# Mutating a nanobody against protein yippee-like At4g27745

The target is protein yippee-like At4g27745 from Andrographis paniculata.

Target sequence: MDDMAEVSAALPKTRIYSCCNCKNLIAFHNQIIPGDFQGRHGSAFLFSHAMNIRLGRSRHRKLTTGEYILADIYCEDCNSLLGWKFLLAEDDSEKYKEGNFLLDTSKVAEVEDED

Starting nanobody, numbered sequentially like the target: QVQLQESGGGLVQAGGSLRLSCAASGNVSGINLMGWYRQAPGKERELVASITRRGLALYADSVKGRFTISRDNAKNTVYLQMNSLKPEDTAVYYCAAIKSPLDTDYDGDEDDYDYWGQGTQVTVSS

Predicted structure:
């Protein structure tokens, strides 16, 4: 039995979401707000934070859950359309979405951070 | 069919105020989003302000704090109160509307507006 003390504590791996097109880091899994959400192209996750993005112009949008003011989310590096940011929600029950980032699951991919 | 008729345009000195009105007529049920666009000579048409039936309003950054959009659903009329006018506000102002069934989604981009007025000129002199 080798007792050499080279054991180091492994840090928990960070689950990240990257742009499907250019692999730029967009969001962390622990920032997901639970729920079933739909984006422009199907299923989506709602995140409390997103990075390395650019916002488009504000615009109205009517969804099945009501009226909103949104801004499209683009990947800062490749300009791929990733989803939208909720700026204002008309219905009180939907106001928890305000300030949060909806990313289409077809546009971002989960990967493990190799740090 | 929906017809949109703008009124209230004209000539005003810088720092002045104008109030635009846009009355919708015809088959007006289902008009969800109404708004104002403007176009200056040689420039692309741009959103000024838009408002939902329940009053959720969006403003262009260049007009925030100076312009107020409001809506009277009983009269199917949208208003744009324009205060602290600047020469840069000189343009033809167009009323626009989206009409859709209540349970139908829409995207509020310029291309999704179904109906447009003929426009009213606003000229702000220095």
């Amino acid at each position: 039995m080798d007792d050499m003390a080279e054991v180091s504590a492994a840090l928990p791996k960070t689950r990240i979401y990257s742009c499907c097109n250019c692999k730029n880091l967009i969001a962390f899994h622990n920032q997901i707000i639970p729920g079933d959400f739909q984006g422009r192209h199907g299923s989506a996750f709602l995140f409390s934070h997103a990075m390395n993005i650019r916002l488009g112009r504000s615009r109205h949008r009517k969804l099945t859950t009501g009226e909103y003011i949104l801004a499209d989310i683009y990947c800062e590096d490749c300009n791929s359309l990733l989803g939208w940011k909720f700026l204002l929600a008309e219905d009180d029950s939907e106001k928890y979405k305000e300030g949060n980032f909806l990313l289409d699951t077809s546009k971002v991919a989960e990967v493990e951070d190799e740090d | 069919q929906v017809q949109l008729q703008e009124s209230g345009g004209g000539l005003v000195q810088a720092g002045g105020s104008l109030r635009l009105s846009c009355a919708a007529s015809g088959n007006v049920s289902g008009i969800n989003l109404m708004g104002w666009y403007r176009q200056a000579p040689g420039k692309e048409r741009e959103l000024v302000a838009s408002i939902t039936r329940r009053g959720l309003a969006l403003y262009a950054d260049s007009v925030k704090g100076r312009f107020t959009i409001s809506r009277d659903n009983a009269k199917n009329t949208v208003y744009l109160q324009m205060n602290s006018l600047k020469p840069e506000d000189t343009a033809v102002y167009y009323c626009a509307a989206i009409k859709s069934p209540l349970d139908t989604d829409y995207d509020g981009d310029e291309d999704d507006y179904d109906y447009w007025g003929q426009g009213t000129q606003v000229t702000v002199s220095s």

All structures and binding outcomes here come from computation, and none from experiment.

## 1. Binder positions 52 and 57

With Thr52 to Val and Ala57 to Val, the predicted interface becomes weaker. In CDR2, Thr52 rests against the target's Glu67 and hydrogen bonds to its Glu90. Valine keeps the Glu67 contact and reaches target His60, but has no hydroxyl for that bond, a plausible cost. Position 57 stays peripheral, and binder Leu102 loses its backbone hydrogen bond to target Lys62. The starting design stays.

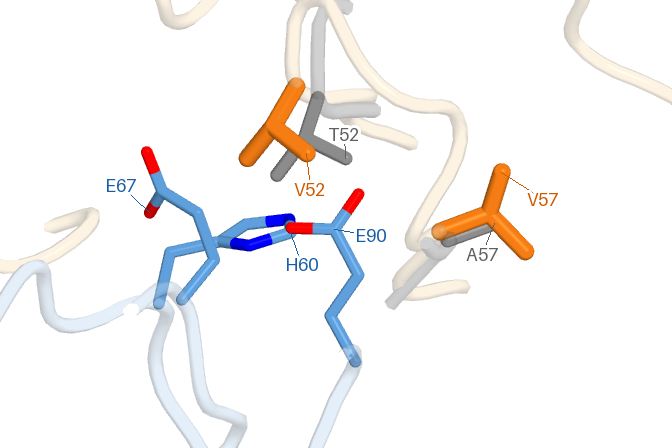
Thr52 to Val and Ala57 to Val near target His60, Glu67 and Glu90, with old side chains gray, new ones orange and target residues blue. Here and below, any dashes link polar atoms that lie close in one sampled model; the text follows the consensus of the predictions, so the two can differ.

## 2. Binder positions 54 and 101

For the variant with Arg54 to Lys and Pro101 to Gln, computed binding strength persists. Arg54 in CDR2 forms salt bridges with target Glu90 and Asp91, whereas lysine only leans on Glu90. In CDR3, Pro101 grazes target Lys62, and glutamine finds no lasting partner. Other CDR3 contacts go too, including binder Asp107's salt bridge to target Arg40, so these interactions seem dispensable here. Neither mutation is kept.

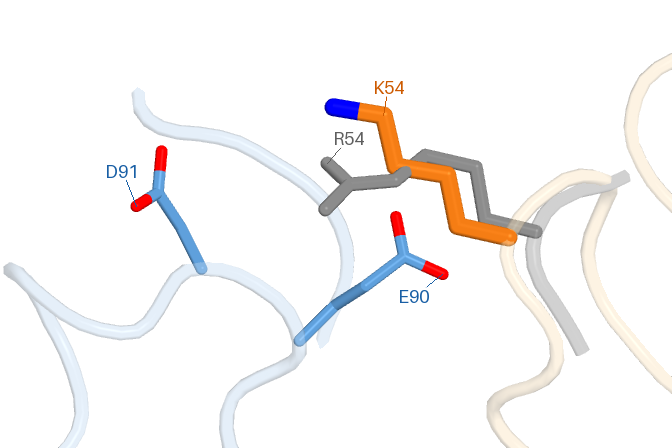
Arg54 to Lys beside target Glu90 and Asp91.

## 3. Binder positions 50 and 105

When Ser50 to Ile and Asp105 to Ser enter the starting design, predicted binding declines sharply, with no reliable placement on the target. Ser50 in CDR2 normally hydrogen bonds to target His60 through both backbone and side chain. Asp105 in CDR3 lies against target Lys62 and Leu63 and bonds to the Thr64 backbone. Isoleucine may crowd the histidine, or serine may be too short to replace aspartate. Both are dropped.

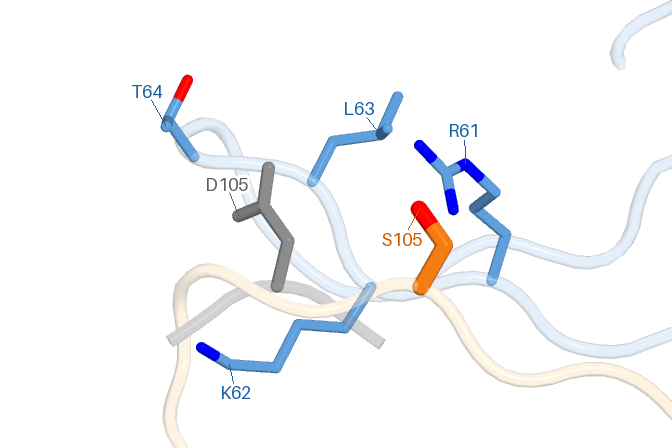
Asp105 to Ser laid onto the earlier pose, with target Arg61, Lys62, Leu63 and Thr64.

## 4. Binder positions 57 and 102

Under Ala57 to Gly and Leu102 to Val, the modelled interface weakens. Position 57 remains at the fringe. Leu102's backbone hydrogen bond to target Lys62 gives way to a glancing touch, while binder Arg54 loses its salt bridge to target Glu90 and binder Gly108 its backbone bond to target His60. Flexible glycine or branched valine may be shifting the loops. The starting design remains the best so far.

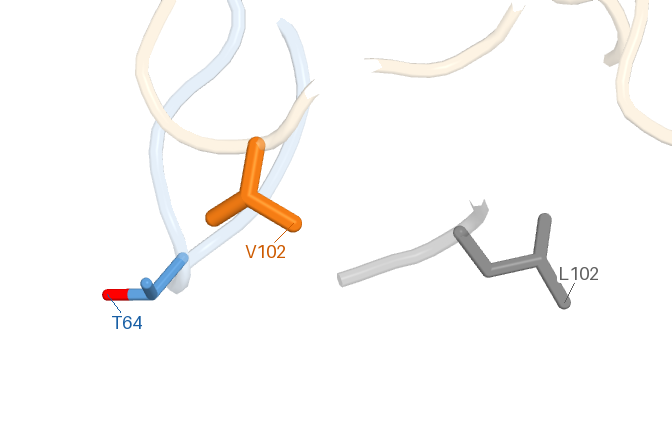
Leu102 to Val near target Thr64, with the old binder laid onto the new pose.

## 5. Binder positions 56 and 103

For Leu56 to Ile with Asp103 to Phe, expected binding strength shrinks drastically, and no convincing complex emerges. Leu56 in CDR2 normally nestles among target Glu67, Tyr68, Ile69, Leu88 and Glu90. Isoleucine branches closer to the backbone and may fit this patch poorly. Asp103 only brushes target Lys62, but a large aromatic replacement could disturb CDR3. Neither is retained.

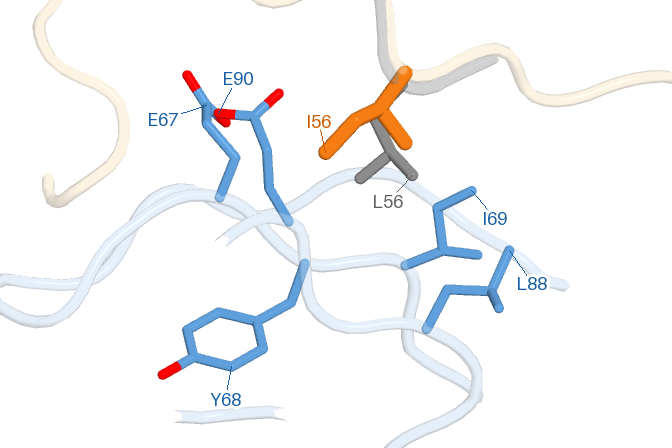
Leu56 to Ile laid onto the earlier pose, among target Glu67, Tyr68, Ile69, Leu88 and Glu90.

## 6. Binder positions 104 and 105

When Thr104 to Glu and Asp105 to Glu are introduced, predicted binding improves. Position 104 keeps its backbone hydrogen bond to target Lys62. Glu105 preserves aspartate's contacts with target Lys62, Leu63 and the Thr64 backbone, and now also lies against Thr64. Longer reach and extra negative charge beside a basic stretch could both help, though the pair can't be separated. This becomes the best design so far.

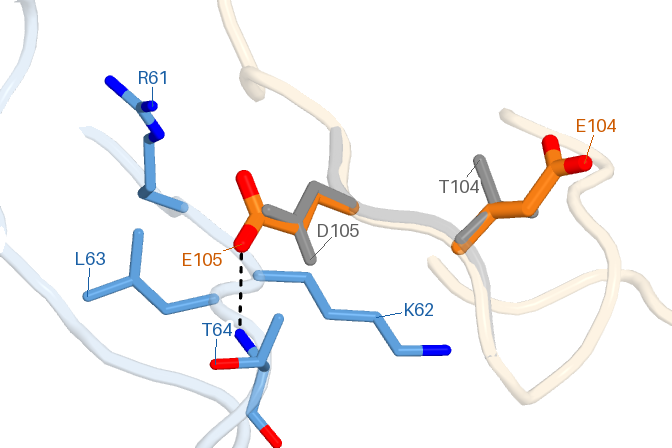
Thr104 to Glu and Asp105 to Glu alongside target Arg61, Lys62, Leu63 and Thr64.

## 7. Binder positions 56 and 101

Under Leu56 to Met and Pro101 to Ala, the computed interface becomes stronger. In the preceding design, Leu56 covers target Tyr68, Ile69, Leu88 and Glu90, and flexible methionine adds Glu67. Alanine has the backbone NH that proline lacks, and position 101 goes from skimming target Lys62 to making a backbone hydrogen bond with it.

These gains apparently outweigh the lost salt bridges from binder Arg54 to target Glu90 and from binder Asp107 to target Arg59, and binder Tyr106's lost packing against target Glu67. Both mutations carry forward, joining Glu104 and Glu105.

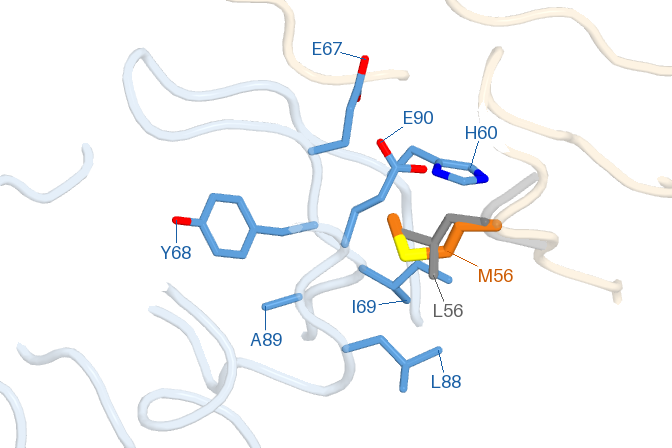
Leu56 to Met among target His60, Glu67, Tyr68, Ile69, Leu88, Ala89 and Glu90.

## 8. Binder positions 54 and 107

For the variant with Arg54 to Asn and Asp107 to Ser, predicted binding strength falls steeply. Asn54 trades the salt bridge to target Asp91 for a hydrogen bond to Glu90. Asp107, by now paired with target Arg61, becomes a serine that hardly reaches it. Binder Ser50 and Thr52 also lose hydrogen bonds. Since variant 2 tolerates losing Arg54's salt bridges, I suspect position 107 more. Both are discarded.

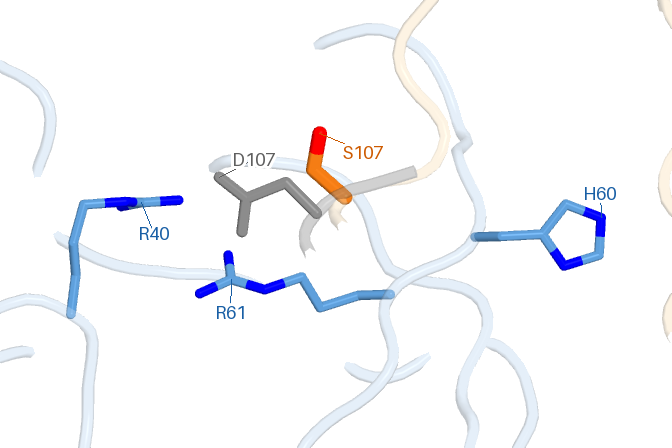
Asp107 to Ser near target Arg40, His60 and Arg61.

## 9. Binder positions 101 and 106

When Ala101 to Tyr and Tyr106 to Asn go into the best design so far, modelled binding drops heavily, leaving no trustworthy pose. Tyr106 in CDR3 normally pairs backbones with target Lys62, lies against that residue and hydrogen bonds to target Glu67. Asparagine is probably too short to do all this, and tyrosine may be too bulky where Ala101 meets Lys62. Neither is kept.

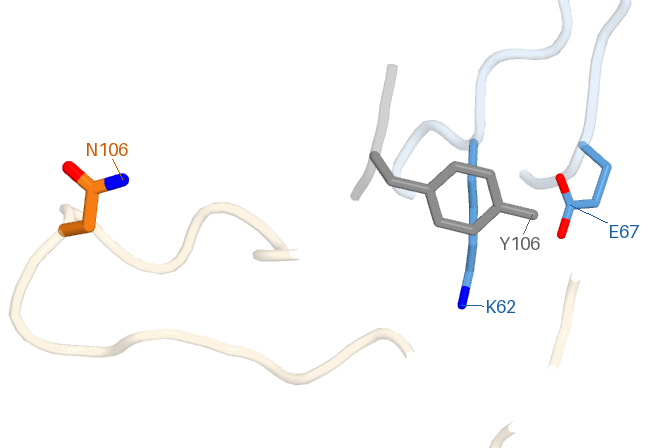
Tyr106 to Asn laid onto the earlier pose, with target Lys62 and Glu67.

## 10. Binder positions 54 and 106

Under Arg54 to Ile and Tyr106 to Arg, the predicted interface becomes far weaker, and the binding position is uncertain. Isoleucine offers nothing polar to target Glu90 and Asp91. Arginine at 106 might suit target Glu67, but it replaces the ring beside target Lys62 with a potentially repulsive positive charge. The best design so far is unchanged.

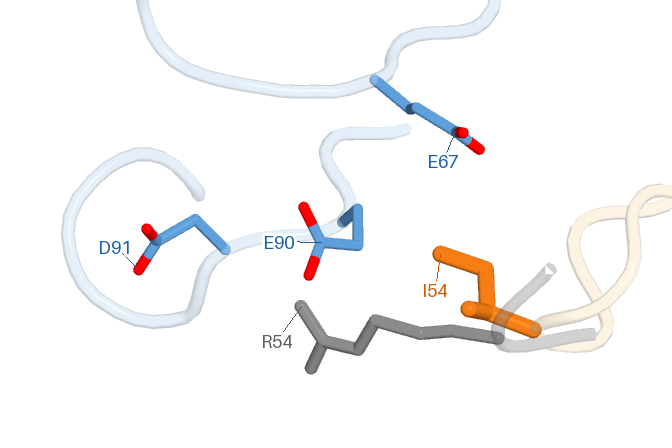
Arg54 to Ile near target Glu67, Glu90 and Asp91.

## 11. Binder positions 55 and 107

For Gly55 to Ala with Asp107 to Arg, computed binding strength shrinks greatly, without a dependable pose. Gly55 makes only a faint contact with target Glu90, though it may allow a CDR2 turn that alanine strains. Reversing the charge that pairs with target Arg61 is another likely cost. Both are set aside.

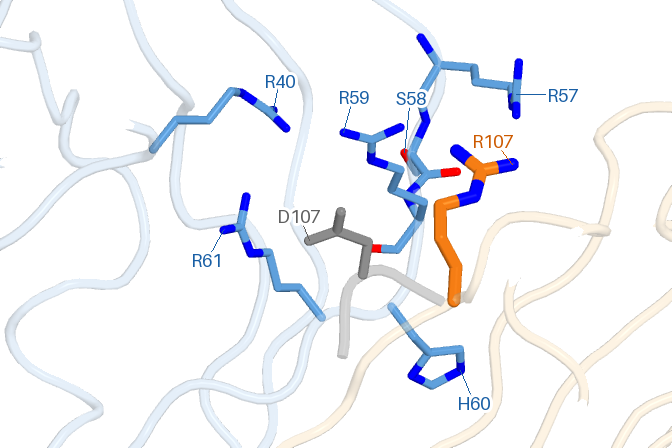
Asp107 to Arg laid onto the earlier pose, near target Arg40, Arg57, Ser58, Arg59, His60 and Arg61.

## 12. Binder positions 107 and 109

When Asp107 to Tyr and Asp109 to Tyr are introduced, expected binding declines severely, and the nanobody finds no clear placement. These CDR3 aspartates form salt bridges with target Arg61 and Arg59, respectively. Tyrosine can stack against arginine, but here bulky neutral rings seem poor substitutes for carboxylates. The aspartates stay.

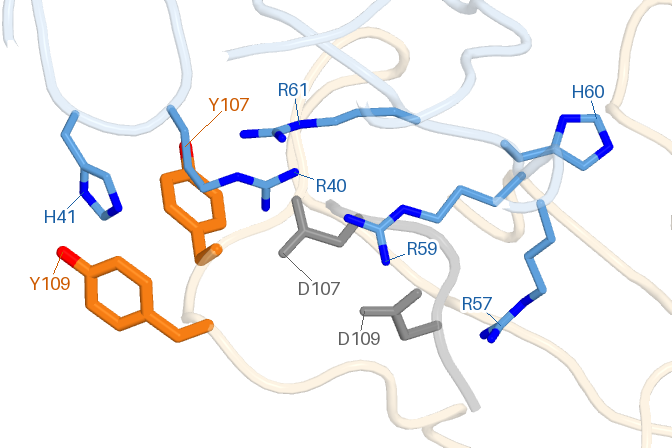
Asp107 to Tyr and Asp109 to Tyr laid onto the earlier pose, near target Arg40, His41, Arg57, Arg59, His60 and Arg61.

## 13. Binder positions 50 and 106

Under Ser50 to Thr and Tyr106 to Trp, the modelled interface becomes much weaker, and the nanobody docks differently. Thr50 lacks serine's hydrogen bonds to target His60 and merely grazes Ile69. Trp106 leaves target Lys62 and Glu67 for Arg40, Arg61, Leu70 and Trp84. Both swaps look conservative, but the extra bulk of either may not fit the original arrangement. Neither carries forward.

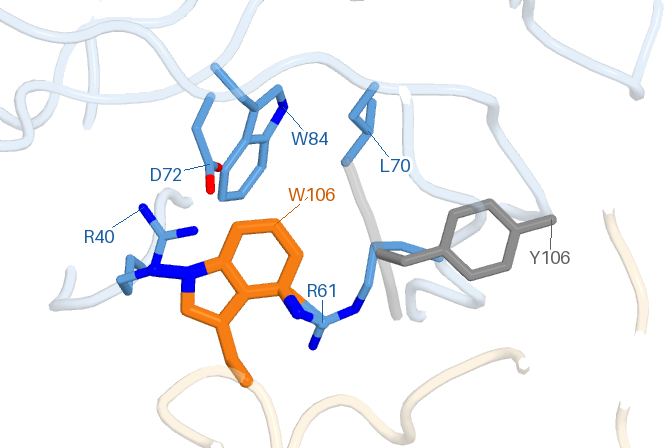
Tyr106 to Trp with target Arg40, Arg61, Leu70, Asp72 and Trp84, the old binder laid onto the new pose.

## 14. Binder positions 58 and 107

For the variant with Leu58 to Phe and Asp107 to Glu, predicted binding strength plunges, and no credible complex forms. Leu58 in CDR2 normally fits against target Ser58, Arg59, His60 and Ile69, where phenylalanine may be too large. Glu107 keeps the negative charge, so either its length upsets the pairing with target Arg61 or the damage comes from position 58. Both are dropped.

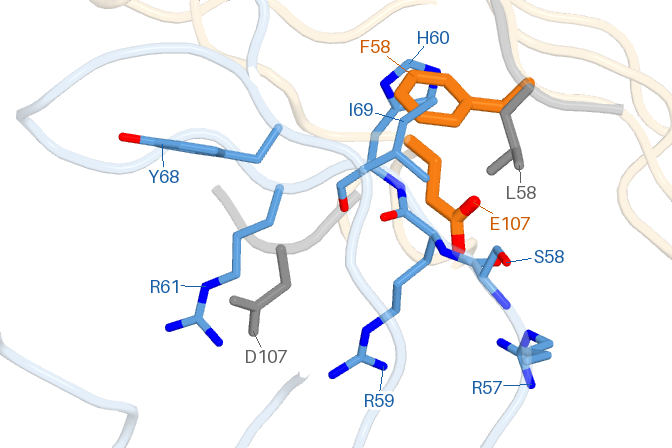
Leu58 to Phe and Asp107 to Glu laid onto the earlier pose, near target Arg57 through Arg61, Tyr68 and Ile69.

## 15. Binder positions 51 and 100

When Ile51 to Ala and Ser100 to Thr are introduced, computed binding holds steady. Position 51 in CDR2 only skirts target His60 either way. Thr100 in CDR3 loses serine's hydrogen bond to target Lys62. Possibly in compensation, binder Tyr106 settles against target Arg61 and Glu67, and binder Asp107 regains its salt bridge to target Arg59. The best design so far stays in place.

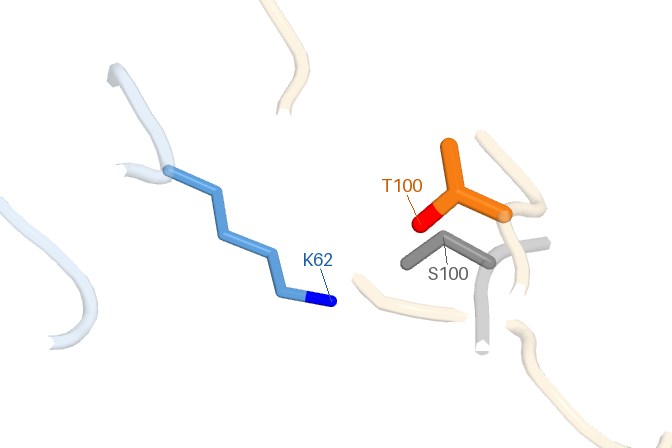
Ser100 to Thr beside target Lys62.

## 16. Binder positions 58 and 105

Under Leu58 to Gly and Glu105 to Gly, the predicted interface weakens dramatically, with no well-defined pose. Glycine removes both the leucine that covers target Ser58 through His60 and Ile69, and the glutamate that runs along target Lys62 through Thr64. Lost packing and floppier loops could each contribute. Neither mutation is adopted.

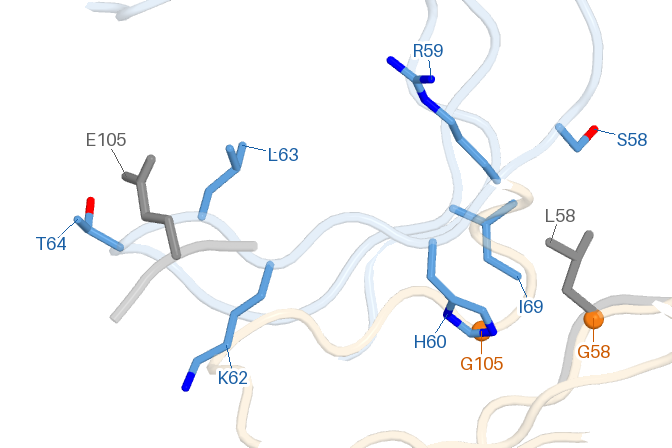
Leu58 to Gly and Glu105 to Gly laid onto the earlier pose, with target Ser58, Arg59, His60, Lys62, Leu63, Thr64 and Ile69.

## 17. Binder positions 33 and 50

For Leu33 to Tyr with Ser50 to Ala, modelled binding strength shrinks sharply, again without a reliable placement. Both original residues meet target His60, Leu33 by packing from CDR1 and Ser50 by hydrogen bonding. Tyrosine may crowd the histidine, while alanine removes the hydroxyl that bonds to it. Both are rejected.

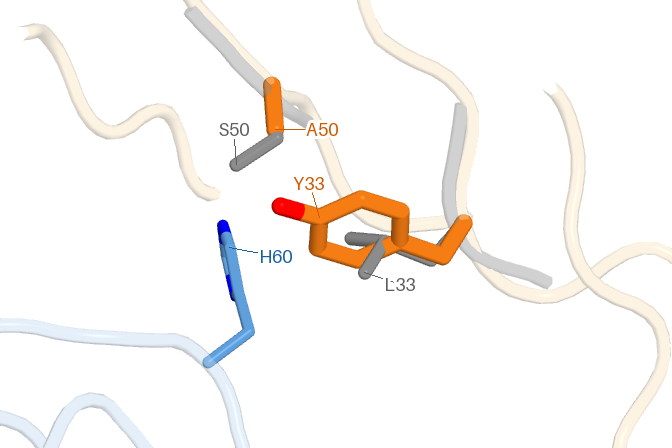
Leu33 to Tyr and Ser50 to Ala laid onto the earlier pose, beside target His60.

## What this target wants from a binder

The best design overall is variant 7, carrying Leu56 to Met, Pro101 to Ala, Thr104 to Glu and Asp105 to Glu. It is predicted to bind far better than the start, with moderate confidence in the interface.

Final sequence: QVQLQESGGGLVQAGGSLRLSCAASGNVSGINLMGWYRQAPGKERELVASITRRGMALYADSVKGRFTISRDNAKNTVYLQMNSLKPEDTAVYYCAAIKSALDEEYDGDEDDYDYWGQGTQVTVSS

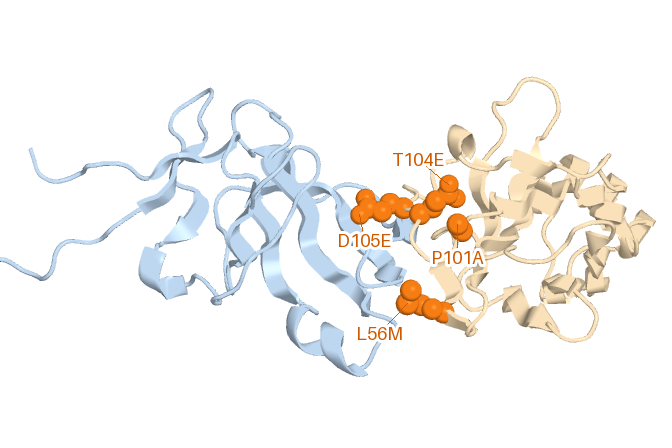
The final complex, with the target pale blue, the binder pale orange and side chains that differ from the start as orange spheres.

Mutations come in pairs throughout, so preferences at single positions are inferences. Around target His60 and Ile69, the predictions favor a close fit from binder Leu33, a small hydroxyl at Ser50 and a medium aliphatic side chain at Leu58. They favor flexible Met56 on the patch around target Tyr68 and Leu88, with polar Thr52 and a basic residue at 54 facing target Glu90 and Asp91.

In CDR3, they favor backbone hydrogen bonds to target Lys62, a small residue at 101, and Tyr106 linking target Lys62 and Glu67. Acidic side chains suit this basic stretch: binder Glu104 and Glu105 near target Lys62 through Thr64, and binder Asp107 and Asp109 opposite target Arg61 and Arg59.

The predictions argue against extra bulk around target His60, stripping binder positions 58 and 105 of their side chains, and removing or reversing CDR3's negative charges. Above all, they favor leaving binder Ser50, Tyr106 and Asp107 alone, since every variant that changes one fares far worse, even when the swap is conservative.